Q: How can a binder grip a surface where greasy side chains sit among charges and backbone groups that need hydrogen-bond partners? That is the problem posed by this site on CheW2, a bacterial CheW chemotaxis protein.

The target is: MSSLVRLLGFSLSGQRYALHLDAVDRVISSVEITRLPNAPDIVLGVVNVQGRVLPVFNIRKRFGIPDKEIDLTDHLIIAHTIRRTVILLTDSVNGVIECSEQEVTKTEKIIPGMGYIEGIVKFENGMIFIHDLNQFLSLDEEKALDDALYQ

The starting nanobody is: QVQLQESGGGLVQAGGSLRLSCAVSGSISSRPVMDWYRQAPGKQRELVASLLPGGFASYADSVKGRFTITRDNAKNTVYLQMNSLKPEDTAVYYCHAMEKGPGYGSRSTHYWGQGTQVTVSS

Folding the sequences together gives this model.
């Protein structure tokens, strides 16, 4: 059997993306986001999840997708990076996707405007871009976020 | 050791309903992803439904609106309610759990049940 890749699919402005399911903690409905002063621009604010204060990221800004107003029907993906637990604001969560490793086209070069994408899965009706969550924040942004959260 | 035991399969007429159960025994983390898969004769195993921690459910397009995955934490049991069954739903249905390892970067552990046969007659 070829190795299987399990992904959580989500959408931003009609474009499909995914995270590795291993990195996903849970999905919740959008809730009020508290502004975090002095945080990096890509951080929308924070949300309290069961006593933990977690940063909410606007992936649209990282991918260069036009802003839209936050909708109460939006979904939040709680996920882990090597450094921290984060929340991603998405338009919708499409569900769990399973494919073989052979179906994933990995990039060996950085694609302009797609530096946060580790691979692409092609389907009959389009493509799904697999997000590399560990590359989401720069080291400077990680430090700025820590300073905003704890100082 | 973790074991998954399916039940509730059987023969049903098209248009009918069945509820599959998956009893989970042993020590598993409080936050596994629980899934139902199915495999028809001569076909590849396909993901039917997933239930993430926190209650988010997702479904294959072929079963959306007809199937519902739920969990009863008190009984440590996951269900698949199957309504409006069609002959093409005939398959062996498998319960599956994905348990994340401790700490970031640990490999996930996968557990499979033995499967339960569902047969839908016309």
């Amino acid at each position: 059997m070829s190795s299987l890749v399990r992904l959580l699919g989500f959408s931003l402005s009609g474009q499909r993306y995914a995270l590795h399911l291993d990195a996903v903690d849970r999905v919740i409905s959008s809730v009020e986001i508290t502004r975090l002063p002095n945080a990096p621009d890509i951080v929308l604010g924070v949300v309290n999840v069961q006593g933990r204060v977690l940063p909410v990221f606007n992936i649209r800004k990282r991918f260069g997708i036009p802003d839209k107003e936050i909708d109460l029907t939006d979904h939040l993906i709680i996920a882990h990076t090597i450094r921290r637990t984060v929340i991603l604001l998405t338009d919708s969560v499409n569900g769990v996707i399973e494919c073989s490793e052979q179906e994933v086209t990995k990039t060996e070069k950085i694609i302009p405007g797609m530096g946060y994408i580790e691979g692409i899965v092609k389907f009959e009706n389009g493509m799904i871009f697999i997000h590399d969550l560990n590359q989401f924040l720069s080291l400077d942004e990680e430090k700025a976020l820590d300073d905003a959260l704890y100082q | 050791q973790v074991q998954l035991q399916e039940s509730g399969g059987g023969l049903v007429q098209a248009g009918g309903s069945l509820r599959l159960s998956c009893a989970v025994s042993g020590s598993i983390s409080s936050r596994p992803v629980m899934d139902w898969y199915r495999q028809a004769p001569g076909k590849q195993r396909e993901l039917v439904a997933s239930l993430l921690p926190g209650g988010f459910a997702s479904y294959a397009d072929s079963v959306k609106g007809r199937f519902t995955i739920t969990r009863d934490n008190a009984k440590n049991t996951v269900y698949l309610q199957m309504n409006s069954l069609k002959p093409e739903d005939t398959a062996v249905y498998y319960c599956h759990a994905m348990e994340k390892g401790p700490g970031y970067g640990s490999r996930s552990t996968h557990y499979w049940g033995q499967g339960t046969q569902v047969t839908v007659s016309s």

A: It has to match both shape and polarity. Every structure and binding verdict here is computed from a modelled interface, and none is measured. Residues are numbered sequentially along each chain, without an antibody numbering scheme, and changes always refer to the binder.

Q: Are R31->Y and D35->W, both in CDR1, together predicted to improve or worsen binding?

A: Worsen it, by a lot. In the starting design, R31 forms a salt bridge with target D25, though it lies near the like-charged target R26, and D35 pairs with target R6. Aromatic rings can make neither bridge, but the variant has no reliable pose, and the blame cannot be divided.

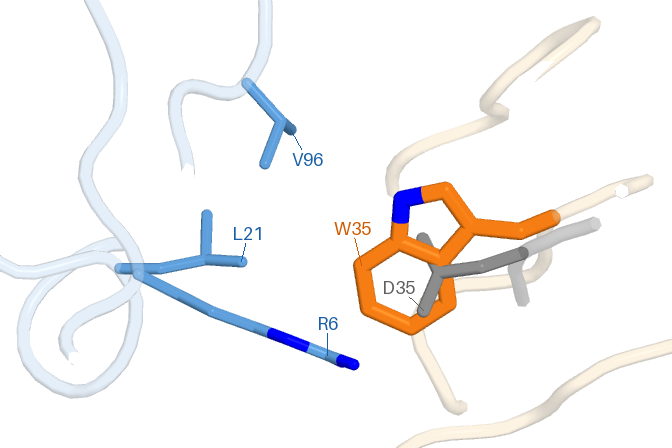
D35->W is shown near target R6, L21 and V96, with the old side chain gray, the new one orange and target residues blue. Here and below, any dashes link polar atoms that lie close in one sampled model; the text follows the consensus of the predictions, so the two can differ.

Q: Does L52->M, in CDR2, outperform the current lead, still the starting design, in predicted binding?

A: No, it underperforms badly. L52 rests against target L8. Methionine is also hydrophobic, but longer and unbranched, so shape may matter here. The model cannot place this variant with confidence.

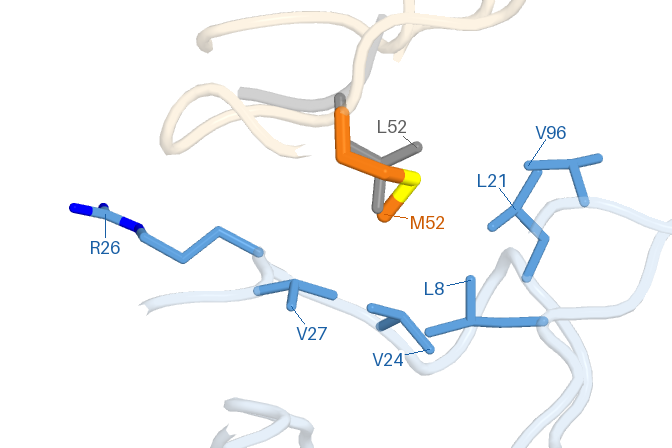
L52->M is shown with target L8, L21, V27 and V96.

Q: Does S50->F, also in CDR2, do anything to modelled binding?

A: Yes, it weakens it sharply. The small S50 sits against target V96, and a phenyl ring probably lacks room there, although no dependable pose confirms that.

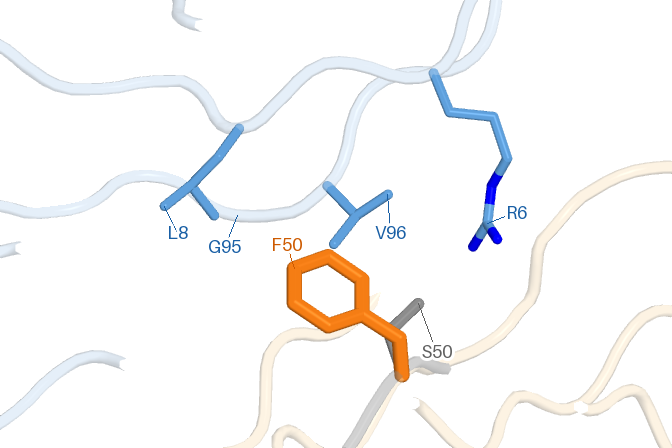
S50->F is laid onto the earlier design's pose, near target R6, L8, G95 and V96.

Q: Is L52->F predicted to bind better than, worse than or the same as the current lead?

A: Far worse. A rigid ring replaces the leucine touching target L8, and the binding geometry becomes uncertain. As with methionine, being hydrophobic seems insufficient.

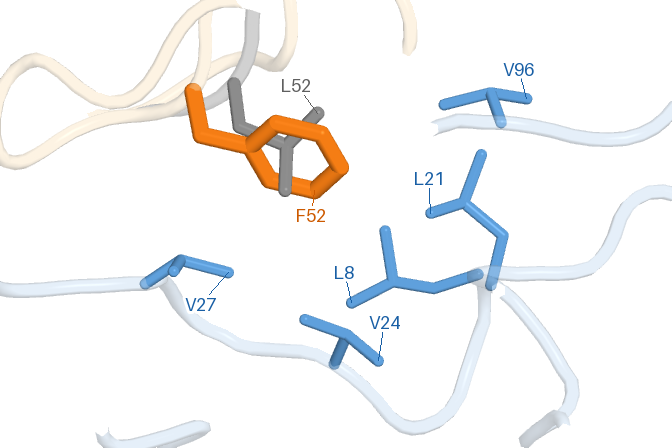
L52->F is shown among target L8, L21, V24, V27 and V96.

Q: Up, down or flat: how does Y104->W, in CDR3, affect computed binding?

A: Down. Y104 lies against target H80, T81, I82 and N134, and hydrogen-bonds to N134. Tryptophan keeps those neighbours but loses the bond, so it may be adding bulk with no polar contact in return.

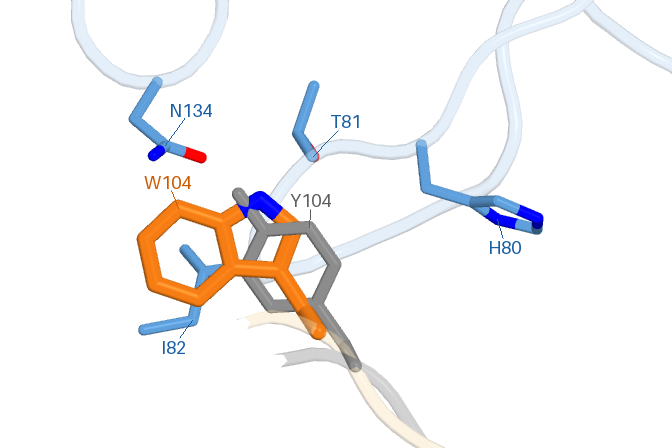
Y104->W is shown with target H80, T81, I82 and N134.

Q: Relative to the current lead, would D35->R be expected to raise or lower binding?

A: Lower it, most likely by a wide margin. The acid paired with target R6 becomes another positive charge. No trustworthy pose emerges, but trading attraction for repulsion is a plausible cause.

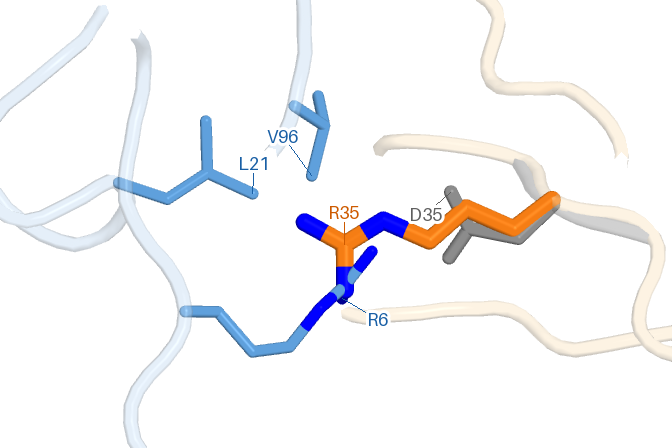
D35->R is laid onto the earlier design's pose, beside target R6, L21 and V96.

Q: Does K100->S, in CDR3, improve or worsen predicted binding?

A: It worsens it. K100 leans on target D22 and hydrogen-bonds to the backbone of target V24. Serine is probably too short to do the same, though its contacts cannot be assigned reliably.

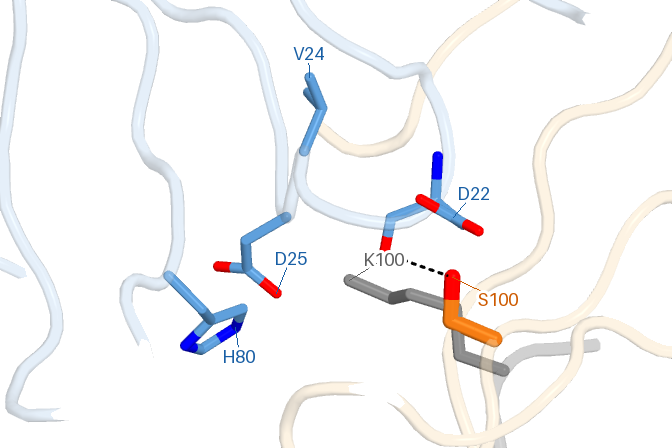
K100->S is shown with target D22, V24, D25 and H80.

Q: Is the variant with L52->I and, in CDR3, H110->Q expected to outperform the current lead?

A: No, they perform alike, so neither change is kept. I52 retains target L8 and adds target R26, V27 and V96, while binder P53 gains packing with R26 and a backbone-to-backbone hydrogen bond with V27. H110 only grazes target R6, and Q110 has no lasting contact. Binder Y104 also loses target H80. The added contacts bring no clear net gain.

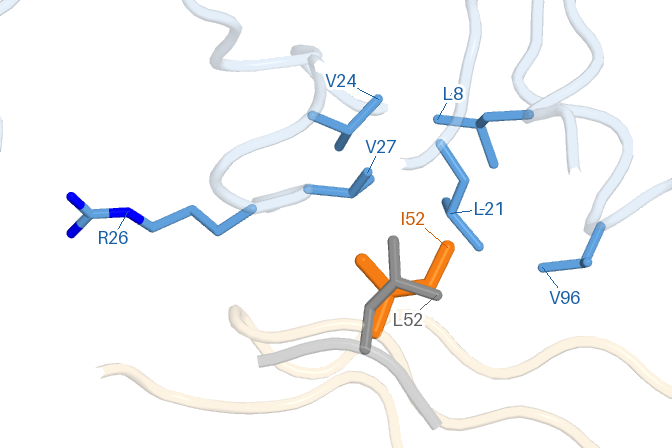
L52->I is shown with target L8, R26, V27 and V96.

Q: Does S108->F, in CDR3, do anything to computed binding?

A: Yes, it weakens it greatly. S108 hydrogen-bonds to target D22. Phenylalanine removes the hydroxyl and may crowd a charged group with a greasy ring, but the pose is too uncertain to tell.

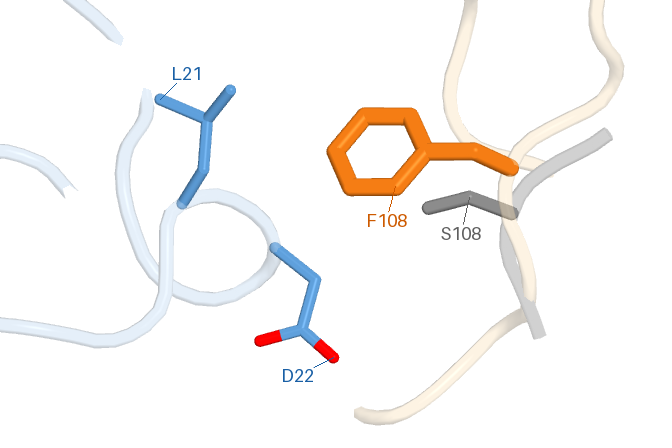
S108->F is shown beside target L21 and D22.

Q: With P53->R and S58->I together in CDR2, is predicted binding better, worse or the same?

A: Much worse. P53 brushes target D25, R26 and V27, while S58 touches target G95 and hydrogen-bonds to the backbone of target V96. Losing proline could loosen the loop, and isoleucine has no hydroxyl. There is no convincing pose, and either change could be responsible.

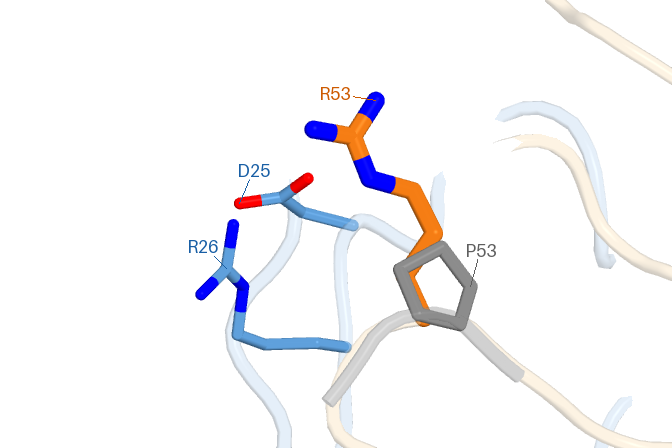
P53->R is laid onto the earlier design's pose, near target D25 and R26.

Q: Up, down or flat: where does Y104->N send modelled binding?

A: Up, and this variant becomes the current lead. N104 gives up target N134 but still touches target H80, T81 and I82, and now hydrogen-bonds to the backbone of T81 and I82. A compact amide seems to suit this loop's backbone better than a ring, and the N134 bond appears replaceable.

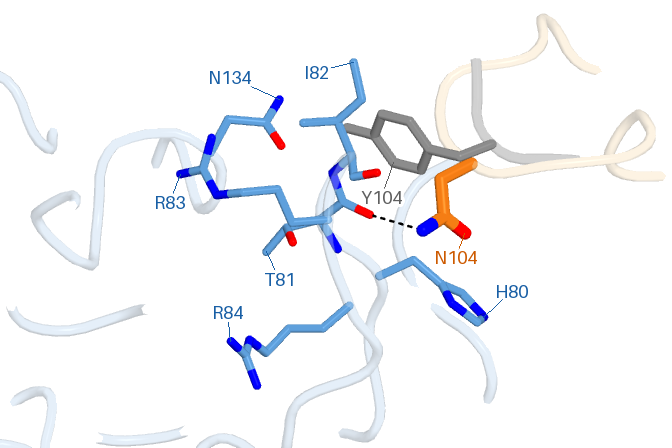
Y104->N is shown with target H80, T81, I82, R83, R84 and N134.

Q: Would adding F56->Y, in CDR2, be expected to raise or lower binding?

A: Raise it, most likely, and it joins N104 in the current lead. The ring stays against target V27 and V93, now also touches target G95, and gains hydrogen bonds to the backbone of V93 and G95. The hydroxyl probably satisfies polar groups on that strand without sacrificing packing. Binder M98 also picks up contact with target D22.

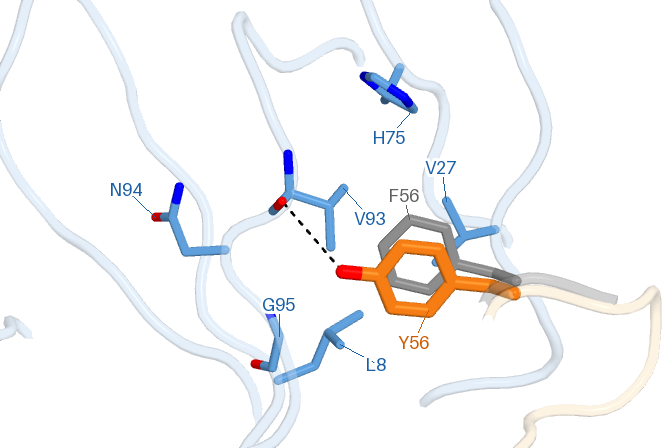
F56->Y is shown with target V27, V93, N94 and G95.

Q: Do D35->F and S58->H together improve or worsen predicted binding?

A: They worsen it severely. F35 trades the salt bridge with target R6 for packing against target L21 and V96. H58 bonds to the backbone of target N94 instead of V96. Binder S50 loses target V96, and binder Y56 loses its packing and bond with target G95. New hydrogen bonds from binder H96 and H110 to target R6 apparently do not compensate, and the effects of the two changes cannot be separated.

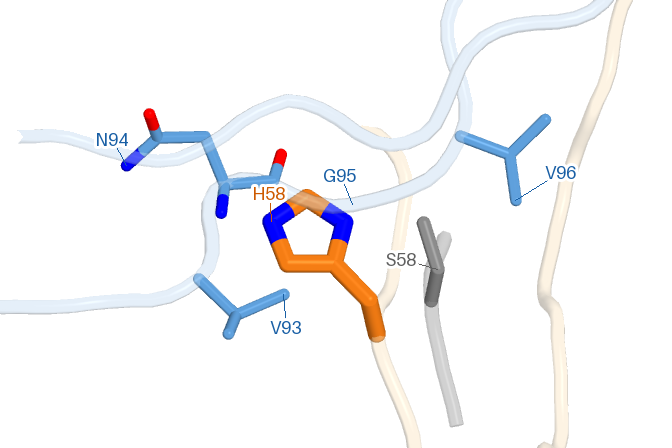
S58->H is shown along target V93, N94, G95 and V96.

Q: Does R31->S with M98->E, in CDR3, outperform the current lead in modelled binding?

A: Yes, it outperforms, and both changes are kept. In the previous lead, R31 sits near the positive target R26 without its original bridge to target D25; S31 makes no persistent contact. M98 packs against target L21 and D22, whereas binder E98 forms a salt bridge with target R6, despite lying near the negative D22. Binder V33 gains target L21, and binder S108 loses its bond to D22. Relief of the arginine repulsion, the new bridge or both could explain the gain.

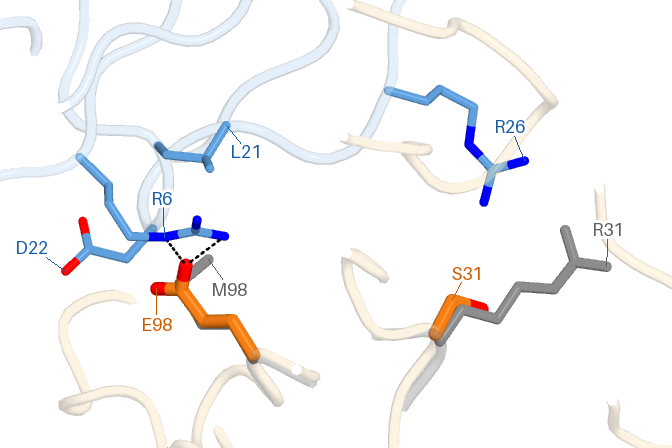
M98->E and R31->S are shown with target R6, L21, D22 and R26.

Q: Does S58->L do anything to predicted binding?

A: Yes, it weakens it markedly. Leucine still touches target G95 but loses serine's packing and backbone bond with target V96. Binder S50 loses V96 too, and binder Y56 exchanges its backbone bonds to target V93 and G95 for packing and a bond with target H75. The small serine may let this whole stretch of CDR2 sit against the strand, which also fits the isoleucine and histidine variants.

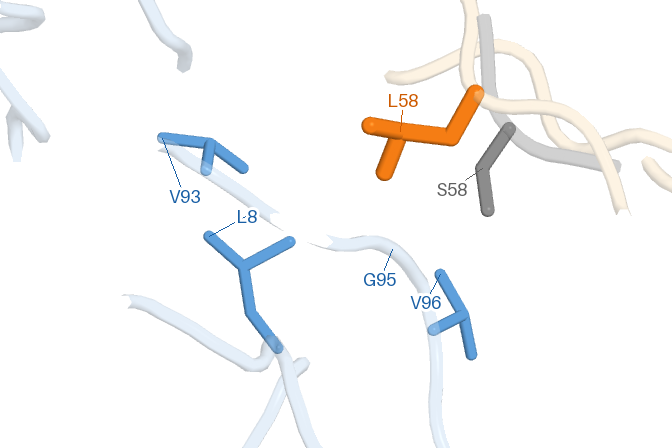
S58->L is shown with target L8, V93, G95 and V96.

Q: Which design comes out best overall?

A: The one carrying R31->S, F56->Y, M98->E and Y104->N. It is predicted to bind far better than the start, with a confidently modelled interface.

Its sequence is: QVQLQESGGGLVQAGGSLRLSCAVSGSISSSPVMDWYRQAPGKQRELVASLLPGGYASYADSVKGRFTITRDNAKNTVYLQMNSLKPEDTAVYYCHAEEKGPGNGSRSTHYWGQGTQVTVSS

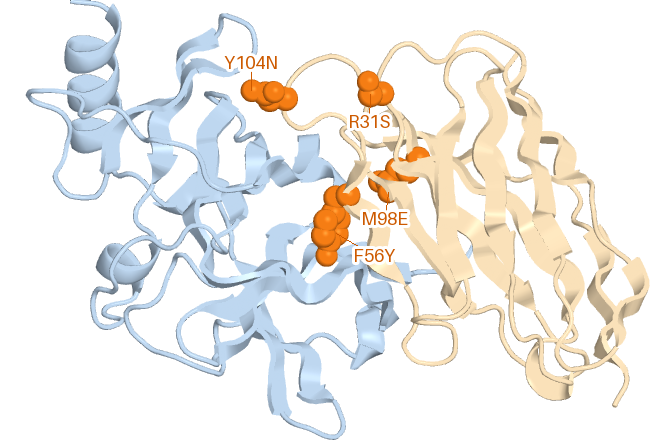
The whole final complex is shown with the target pale blue, the binder pale orange and side chains that differ from the start as orange spheres.

Q: What does this target want from a binder?

A: The predictions favor acids facing target R6, supplied by binder D35 and E98, although E98 is only assessed alongside the removal of positive charge at position 31. Binder Y37, in the framework, adds hydrogen bonds to target R6 and the target's own E98.

They also favor side chains that can reach the target's backbone: a hydroxyl-bearing ring at binder 56 for target V93 and G95, a small serine at 58 for target V96, a long lysine at 100 for target V24, and a compact amide at 104 for target T81. Around these, binder V33 covers target L21, and binder L47 and S50 cover target V96. At binder 52, leucine or isoleucine appears acceptable.

They disfavor bulky replacements for binder serines 50, 58 and 108, methionine or phenylalanine at 52, serine at 100, tryptophan at 104, and giving up the acid at 35.